# Mutating a minibinder against a bacterial PIN domain

Our target was a bacterial PIN domain-containing protein.

Target sequence: MMKILLDTHIAIWSVLDSEKLSDKARAIILDTDNEIYYSAASVWEITIKHMAHPEIFLFSGAHLEKGCEENGFQSLPICNKHAAELETLVRPQNAPPHKDPFDRMLLAQAKSEGMKFLTHDTLIPYYNEPFVISV

Starting binder: RERIYELIAIIRALKASGSNDPELYRELVRVLRLIYRELRDAGNEEALYYLERIMRKVRDKFKKDPNAKFTEEDLDEMMADAKVIEEYINELD

The two are predicted to dock like this:
């Protein structure tokens, strides 16, 4: 049984049953042997985006939370050990810049909790962490 | 509680349809996860045993062929296990 942490976009696409969710991602999420987690960091990110542009970005952090809970995904709060784990994340010197603090927190949480991290982001694989699953 | 009746209804719908409806499959997985969490949080190890049998059957069917249909035997076994789970849930009320 694997523990899988969803990145923010994968969580949204799962809740909305979006066609943007790849077949690979869908198969992993639908496997009942996997425990699926969503992070407070994702809810925080979406809350900020919704508050900044409520007329354009209609999907709220509360919508994400409700949809995830209704799908039986488990919430993952942010703990001190998750924040401390950030300093272990290393990028090669020549890797493209990665400035998204929410994605960095998600990666740190997955590493700290021994979870696989399901992501569509092309910059996350540059961390070279073995628990990252590109979908 | 309410989730166990949803599970029973989904199993009945699968039996009646005779097909692998992707929407019913997605609902099945959703409800199984919700019940699992509720039973785990309640510490109901007896009911969890039967729920995990259902979850393994669903996983094994899906992994072999995402378009596979549950046999009538599969659905009967899932229904029997669901009824046992219902008994354990109601027994503790």
């Amino acid at each position: 049984m694997m523990k899988i942490l969803l990145d923010t976009h994968i969580a949204i696409w799962s809740v909305l049953d979006s066609e943007k969710l790849s077949d690979k991602a869908r198969a992993i999420i639908l496997d009942t042997d996997n425990e699926i987690y969503y992070s407070a960091a994702s809810v925080w990110e979406i809350t900020i985006k919704h508050m900044a542009h409520p007329e354009i970005f209609l999907f709220s952090g509360a919508h994400l939370e409700k949809g995830c809970e209704e799908n039986g995904f488990q919430s993952l709060p942010i703990c001190n050990k998750h924040a401390a784990e950030l300093e272990t994340l290393v990028r090669p010197q020549n890797a493209p810049p990665h400035k998204d603090p929410f994605d960095r927190m998600l990666l740190a949480q997955a590493k700290s909790e021994g979870m696989k991290f399901l992501t569509h982001d092309t910059l996350i694989p540059y961390y070279n962490e073995p628990f990252v699953i590109s979908v | 509680r309410e989730r166990i009746y949803e599970l029973i209804a989904i199993i009945r719908a699968l039996k009646a349809s005779g097909s692998n409806d992707p929407e019913l499959y997605r609902e099945l997985v959703r409800v199984l996860r919700l019940i699992y969490r509720e039973l785990r949080d309640a510490g109901n190890e007896e009911a969890l045993y039967y729920l995990e049998r259902i979850m393994r059957k669903v996983r094994d069917k899906f992994k072999k062929d995402p378009n596979a249909k549950f046999t009538e035997e599969d659905l009967d076994e899932m229904m029997a296990d669901a009824k046992v789970i219902e008994e354990y849930i109601n027994e503790l009320d």

Every structure here was modelled and every effect on binding estimated, with nothing tested in the laboratory.

## Arginine 26 to histidine, arginine 37 to methionine, valine 58 to leucine

We began with two mutations in the binder's second helix and one in its third. The starting design, our first incumbent, could not be placed reliably on the target, so I can name no contacts for the old residues. For this trio, predicted binding was lower. The placement remained uncertain, leaving the drop unexplained.

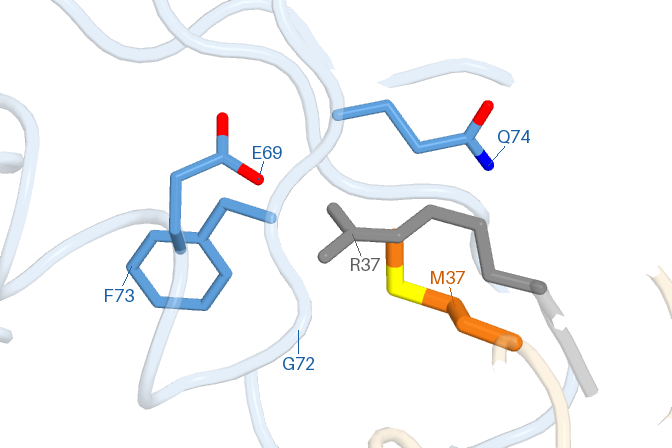
Arginine 37 to methionine near target Glu69, Gly72, Phe73 and Gln74, with the old side chain gray, the new one orange and target residues blue. Throughout, dashed lines are the polar contacts of just the one model drawn; the discussion ignores those that don't recur across predictions.

## Valine 29 to threonine, arginine 33 to methionine, arginine 40 to isoleucine

These second-helix residues likewise had no established partners. The model expected binding to fall. The design had shed two positive charges, but without a dependable complex we could not say whether that mattered.

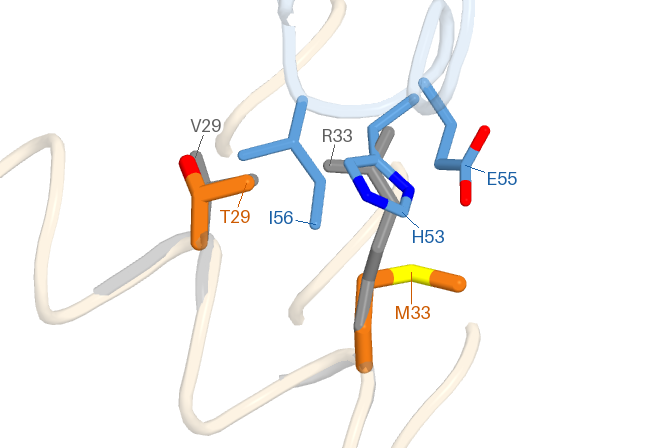
Arginine 33 to methionine and valine 29 to threonine near target His53, Glu55 and Ile56, with the old binder laid onto the new pose.

## Valine 29 to isoleucine, tyrosine 36 to glutamine

Staying on that helix, with contacts still unknown, this design lengthened one side chain and removed a ring. The predicted effect on affinity was detrimental. Again, no interface emerged to explain it.

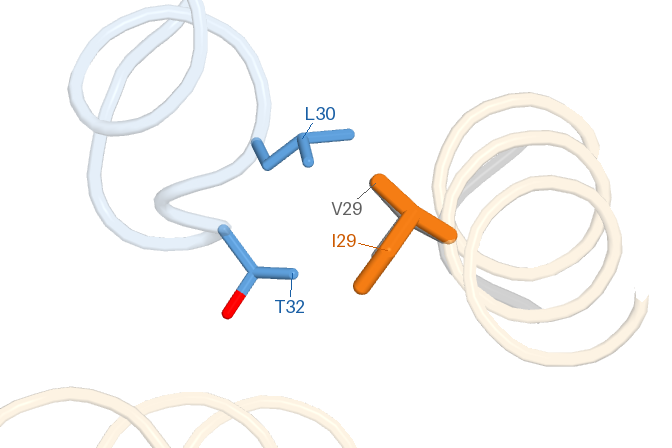
Valine 29 to isoleucine near target Leu30 and Thr32.

## Arginine 26 to phenylalanine, arginine 33 to methionine, lysine 63 to arginine

Here two second-helix arginines turned hydrophobic, while a third-helix position kept its charge. None had known partners. With these introduced, the computed verdict was impaired binding. The docking stayed too uncertain to assign blame.

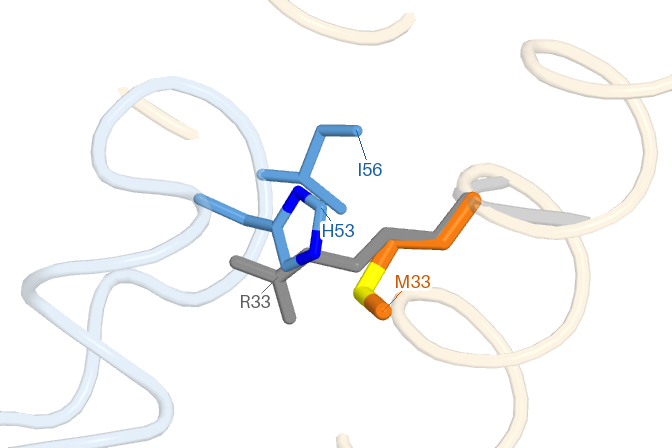
Arginine 33 to methionine near target His53 and Ile56, with the old binder laid onto the new pose.

## Arginine 30 to aspartate, leucine 34 to methionine, arginine 37 to asparagine

These mutations ran along one face of the second helix, whose contacts remained undefined. We logged a worsening in predicted affinity. This design found no settled position either, so the starting sequence remained the incumbent.

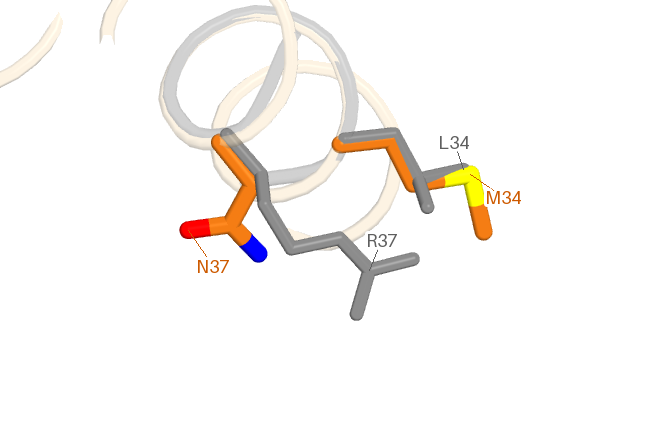
Arginine 37 to asparagine and leucine 34 to methionine, with the old binder laid onto the new pose and no target residue close enough to draw.

## Glutamate 23 to lysine, phenylalanine 62 to asparagine

Next came a charge reversal in the second helix and the removal of a ring from the third, neither at a known contact. For this pair, predicted binding was higher, and we had a new incumbent.

Now the model could place the binder. Its Asn62 grazed target Ala27, Leu30 and Asp31, while its Lys23 made no lasting contact. Perhaps a smaller polar residue fitted that edge better, or the added positive charge suited an acidic neighborhood. We could not separate the two.

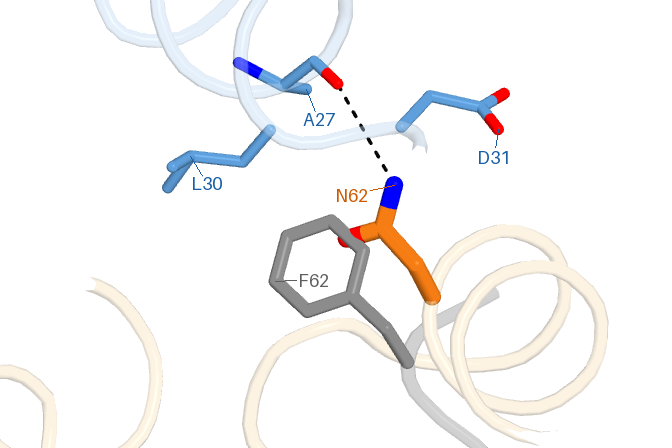
Phenylalanine 62 to asparagine near target Ala27, Leu30 and Asp31.

## Arginine 30 to serine, arginine 37 to glutamine, valine 58 to alanine

In the incumbent, Arg30 rested against target Glu70 and Asn71. Binder Arg37 formed a salt bridge with target Glu69 and hydrogen-bonded to the target's Phe73 backbone, while binder Val58 leaned on target Thr32. The model expected binding to rise, and all three mutations were carried forward.

Binder Ser30 still met target Asn71, binder Gln37 hydrogen-bonded to the backbone of target Gly72, and binder Ala58 only brushed target Thr32. Notice that a salt bridge disappeared. Shorter side chains may have let the helices sit more comfortably.

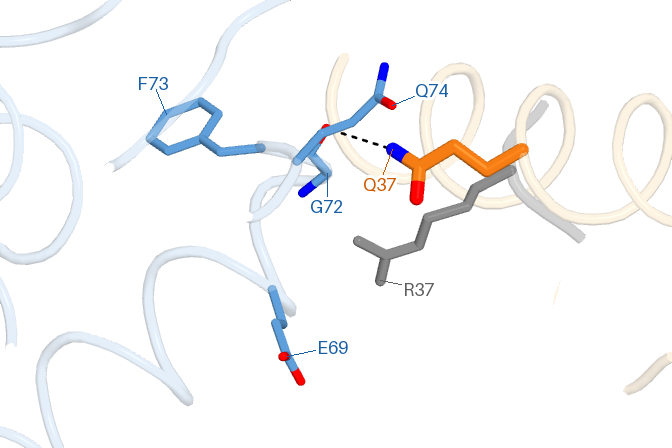
Arginine 37 to glutamine near target Glu69, Gly72, Phe73 and Gln74.

## Tyrosine 25 to phenylalanine, arginine 40 to glycine, asparagine 62 to leucine

Binder Tyr25 lay against target Leu30. Binder Arg40 just reached target Gln74, and binder Asn62 skimmed target Ala27 and Leu30. The predicted effect on affinity was detrimental, so the incumbent stood.

Binder Phe25 kept its partner, binder Leu62 pressed against target Leu30 and Asp31, and binder Arg59 and Lys63 also engaged that aspartate. Those gains did not explain the decline. The binder's Gly40 lost touch with the target, and since glycine tends to destabilize helices, it was a plausible culprit.

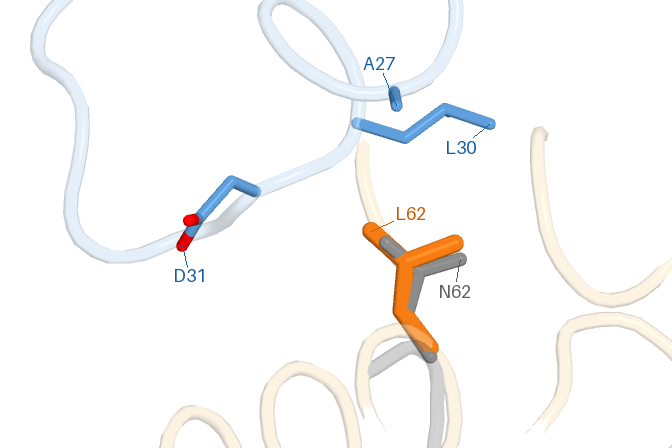
Asparagine 62 to leucine near target Ala27, Leu30 and Asp31.

## Serine 30 to asparagine, methionine 55 to aspartate, asparagine 62 to lysine

Binder Ser30 touched target Asn71, and binder Asn62 skirted target Ala27 and Leu30. In the third helix, Met55 held target Thr32 through packing and a backbone hydrogen bond. With these mutations, the computed verdict was severe impairment.

The model could no longer place the binder. I would suspect Asp55, which put a negative charge beside the threonine between target Asp31 and Asp33, although it was never tried alone.

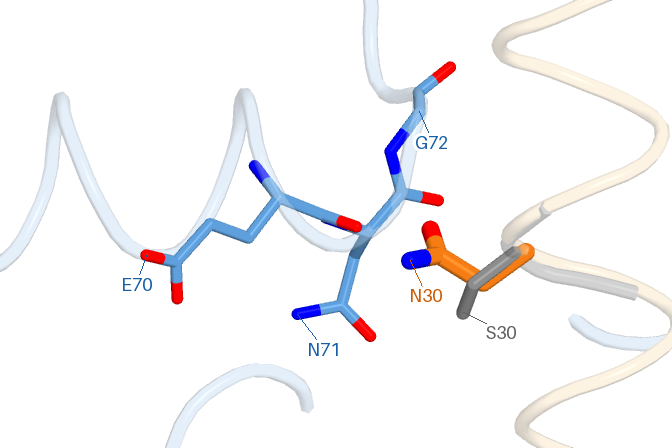
Serine 30 to asparagine near target Glu70, Asn71 and Gly72, with the variant laid onto the earlier design's pose.

## Tyrosine 36 to lysine, tyrosine 49 to glutamate

Binder Tyr36, in the second helix, made glancing contact with target Glu35. Binder Tyr49, in the third, had no regular partner. We logged improved predicted affinity, and this design became the incumbent.

The new residues were no more engaged than the old. However, binder Arg40 gained a salt bridge with target Glu35, and binder Arg59 settled against target Asp31. Any benefit may have been indirect, perhaps helped by extra positive charge near that glutamate.

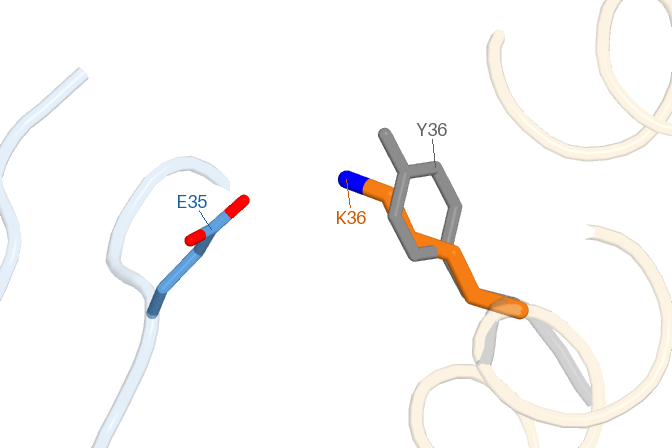
Tyrosine 36 to lysine near target Glu35.

## Valine 29 to phenylalanine, alanine 58 to leucine, arginine 59 to glutamate

Binder Val29 nestled against target Leu30 and Thr32, with binder Ala58 just reaching that threonine. Binder Arg59 lay along target Asp31 and Asp33, forming a salt bridge with the latter. For these mutations, predicted binding was far lower.

No credible complex survived. Two larger side chains may have crowded the threonine, and a glutamate facing two aspartates would probably be repelled.

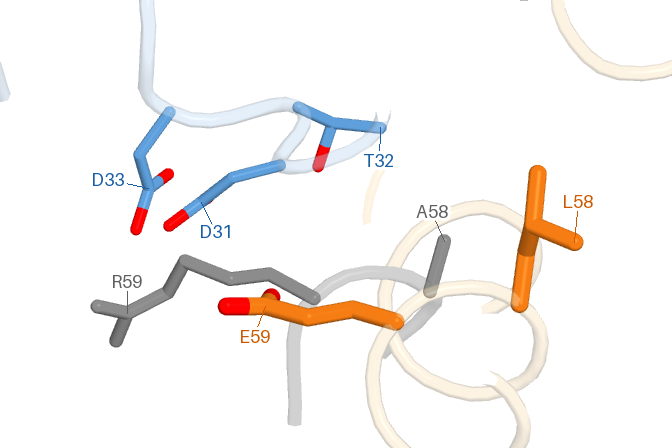
Arginine 59 to glutamate and alanine 58 to leucine near target Asp31, Thr32 and Asp33.

## Valine 29 to leucine, alanine 58 to serine, arginine 59 to lysine

The same three positions, facing target Leu30 through Asp33, received gentler substitutions. The model expected binding to fall sharply, and the incumbent stayed.

Once again the docking became unreliable, so keeping the positive charge was not enough. Leucine may have been too bulky, serine too polar, or lysine a poor substitute for arginine's broad hydrogen-bonding tip.

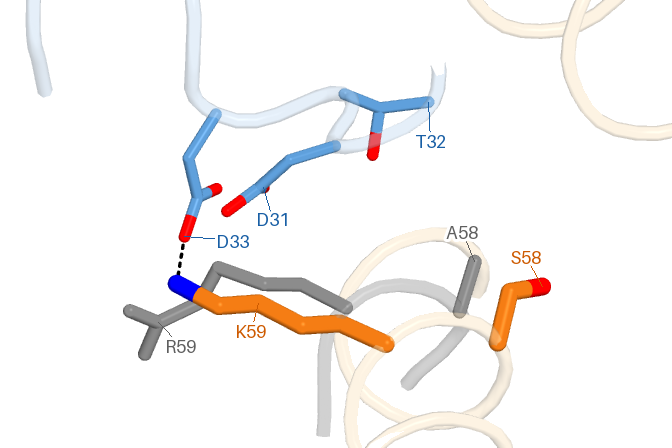
Arginine 59 to lysine and alanine 58 to serine near target Asp31, Thr32 and Asp33.

## Valine 29 to leucine, leucine 34 to asparagine

Binder Val29 sat against target Leu30 and Thr32, and binder Leu34 covered target Gly72. The predicted effect on affinity was strongly detrimental.

The binder again lost its defined position. Every design that enlarged Val29 had fared worse, suggesting a tight space, but here the loss of nonpolar cover over the target's glycine could also have been responsible.

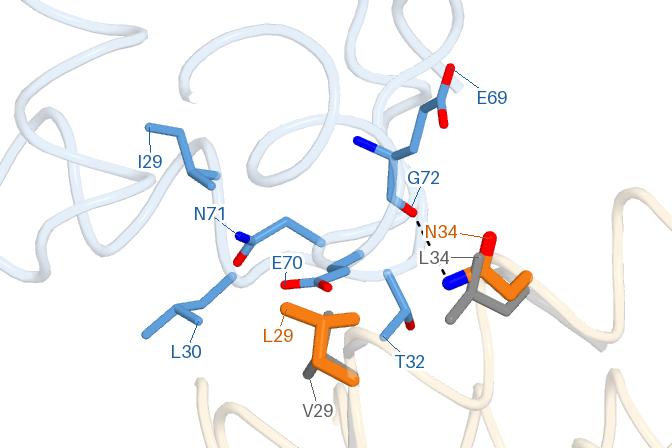
Leucine 34 to asparagine and valine 29 to leucine near target Leu30, Thr32, Asn71 and Gly72.

## Glutamate 27 to lysine, asparagine 67 to valine

Neither binder Glu27, in the second helix, nor binder Asn67, in a loop, touched the target consistently. With these mutations, the computed verdict was essentially no change, and we kept the incumbent.

Both replacements stayed clear of the interface, which probably explained the indifference. Binder Arg59 slipped off target Asp31 at little apparent cost.

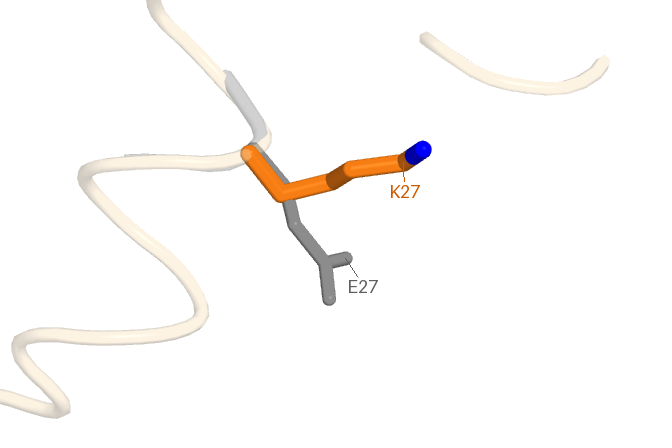
Glutamate 27 to lysine, with no target residue close enough to draw.

## Arginine 26 to lysine, arginine 40 to glycine

Binder Arg26 was busy. It hydrogen-bonded to target Asn71 and the Ser14 backbone, lay against target Leu30 and Asp17, and formed a salt bridge with that aspartate. Binder Arg40 paired with target Glu35. We logged a worsening in predicted affinity.

Binder Lys26 kept only target Ser14 and Leu30, and binder Gly40 reached nothing. Binder Arg59 also left target Asp31. A new hydrogen bond from binder Asn62 to the backbone of target Ala27 apparently could not offset these losses.

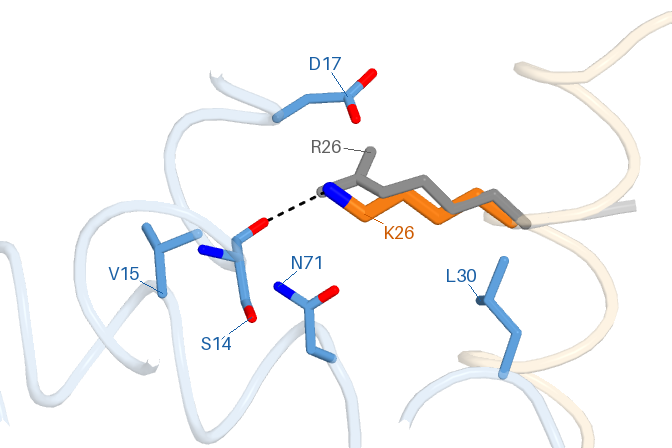
Arginine 26 to lysine near target Ser14, Asp17, Leu30 and Asn71.

## Serine 30 to proline, leucine 34 to glutamine

One helical turn apart, binder Ser30 and Leu34 met target Asn71 and Gly72, respectively. For this pair, predicted binding was far lower.

Binder Pro30 still touched the asparagine, while binder Gln34 shifted to target Glu70 and the Glu69 backbone. Binder Tyr25 gained a hydrogen bond to the backbone of target Leu30. But binder Arg26 lost its hydrogen bonds to target Ser14 and Asn71 and approached the target's own Arg26, a like charge. Proline may have distorted the helix, though losing the leucine could also have hurt.

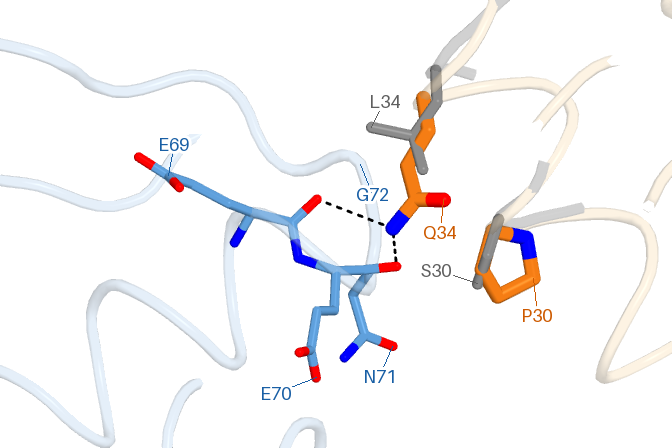
Leucine 34 to glutamine and serine 30 to proline near target Glu69, Glu70, Asn71 and Gly72.

## Lysine 15 to alanine, arginine 26 to tryptophan, lysine 63 to arginine

Binder Lys15, in the first helix, had no stable partner. Binder Arg26 engaged target Ser14, Asp17, Leu30 and Asn71, and binder Lys63 only brushed target Asp31. The model expected binding to rise, and this design replaced the incumbent.

Binder Trp26 gave up the salt bridge but nestled among target Ser14, Leu21, Ile29 and Leu30, still hydrogen-bonding to target Asn71. Its ring system offered both a broad nonpolar surface and a donor. Binder Arg63 formed salt bridges with target Asp31 and Asp33, though binder Arg59 left the former, and binder Ser30 gained a hydrogen bond to target Asn71. Binder Ala15 stayed out of contact. Both the tryptophan and the arginine plausibly contributed, but neither was tested alone.

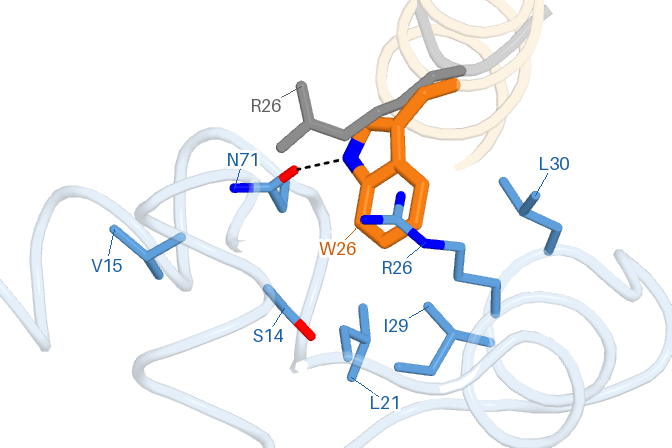
Arginine 26 to tryptophan near target Ser14, Leu21, Ile29, Leu30 and Asn71.

## What the predictions favored

That design was the best overall, with a confidently modelled interface and predicted binding far above the start.

Final binder: RERIYELIAIIRALAASGSNDPKLYWELVSVLRLIKQELRDAGNEEALEYLERIMRKARDKNRKDPNAKFTEEDLDEMMADAKVIEEYINELD

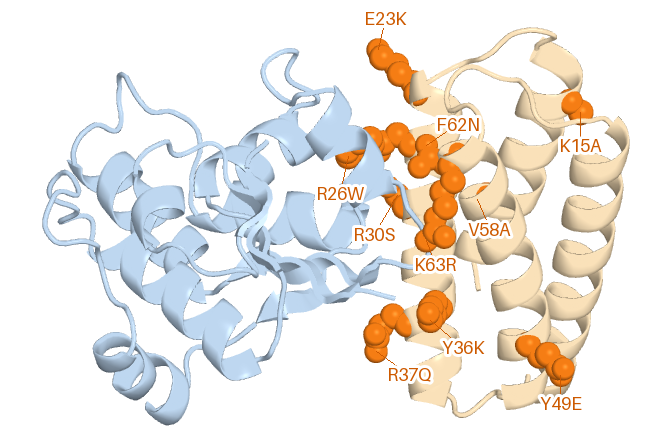
The final complex, with the target pale blue, the binder pale orange and side chains that differ from the start as orange spheres.

So what did this target want? Remembering that mutations always came in groups, the predictions favored nonpolar cover around target Leu30 and Thr32, supplied by binder Tyr25, Trp26, a compact Val29 and Met55, with a small Ala58 alongside. They favored a small polar Ser30 at target Asn71 and a hydrophobic Leu34 over target Gly72. Between these patches, binder Arg33 hydrogen-bonded to the backbone of target Ile29, Asp31 and Asn34. Positive charge suited the acidic rim, with binder Arg40 at target Glu35, and binder Arg59 and Arg63 at the target's Asp31–Asp33 loop.

On the binder, the predictions argued against acids at 55 or 59, extra bulk at 29 or 58, polar residues at 34, and helix-disrupting proline at 30 or glycine at 40.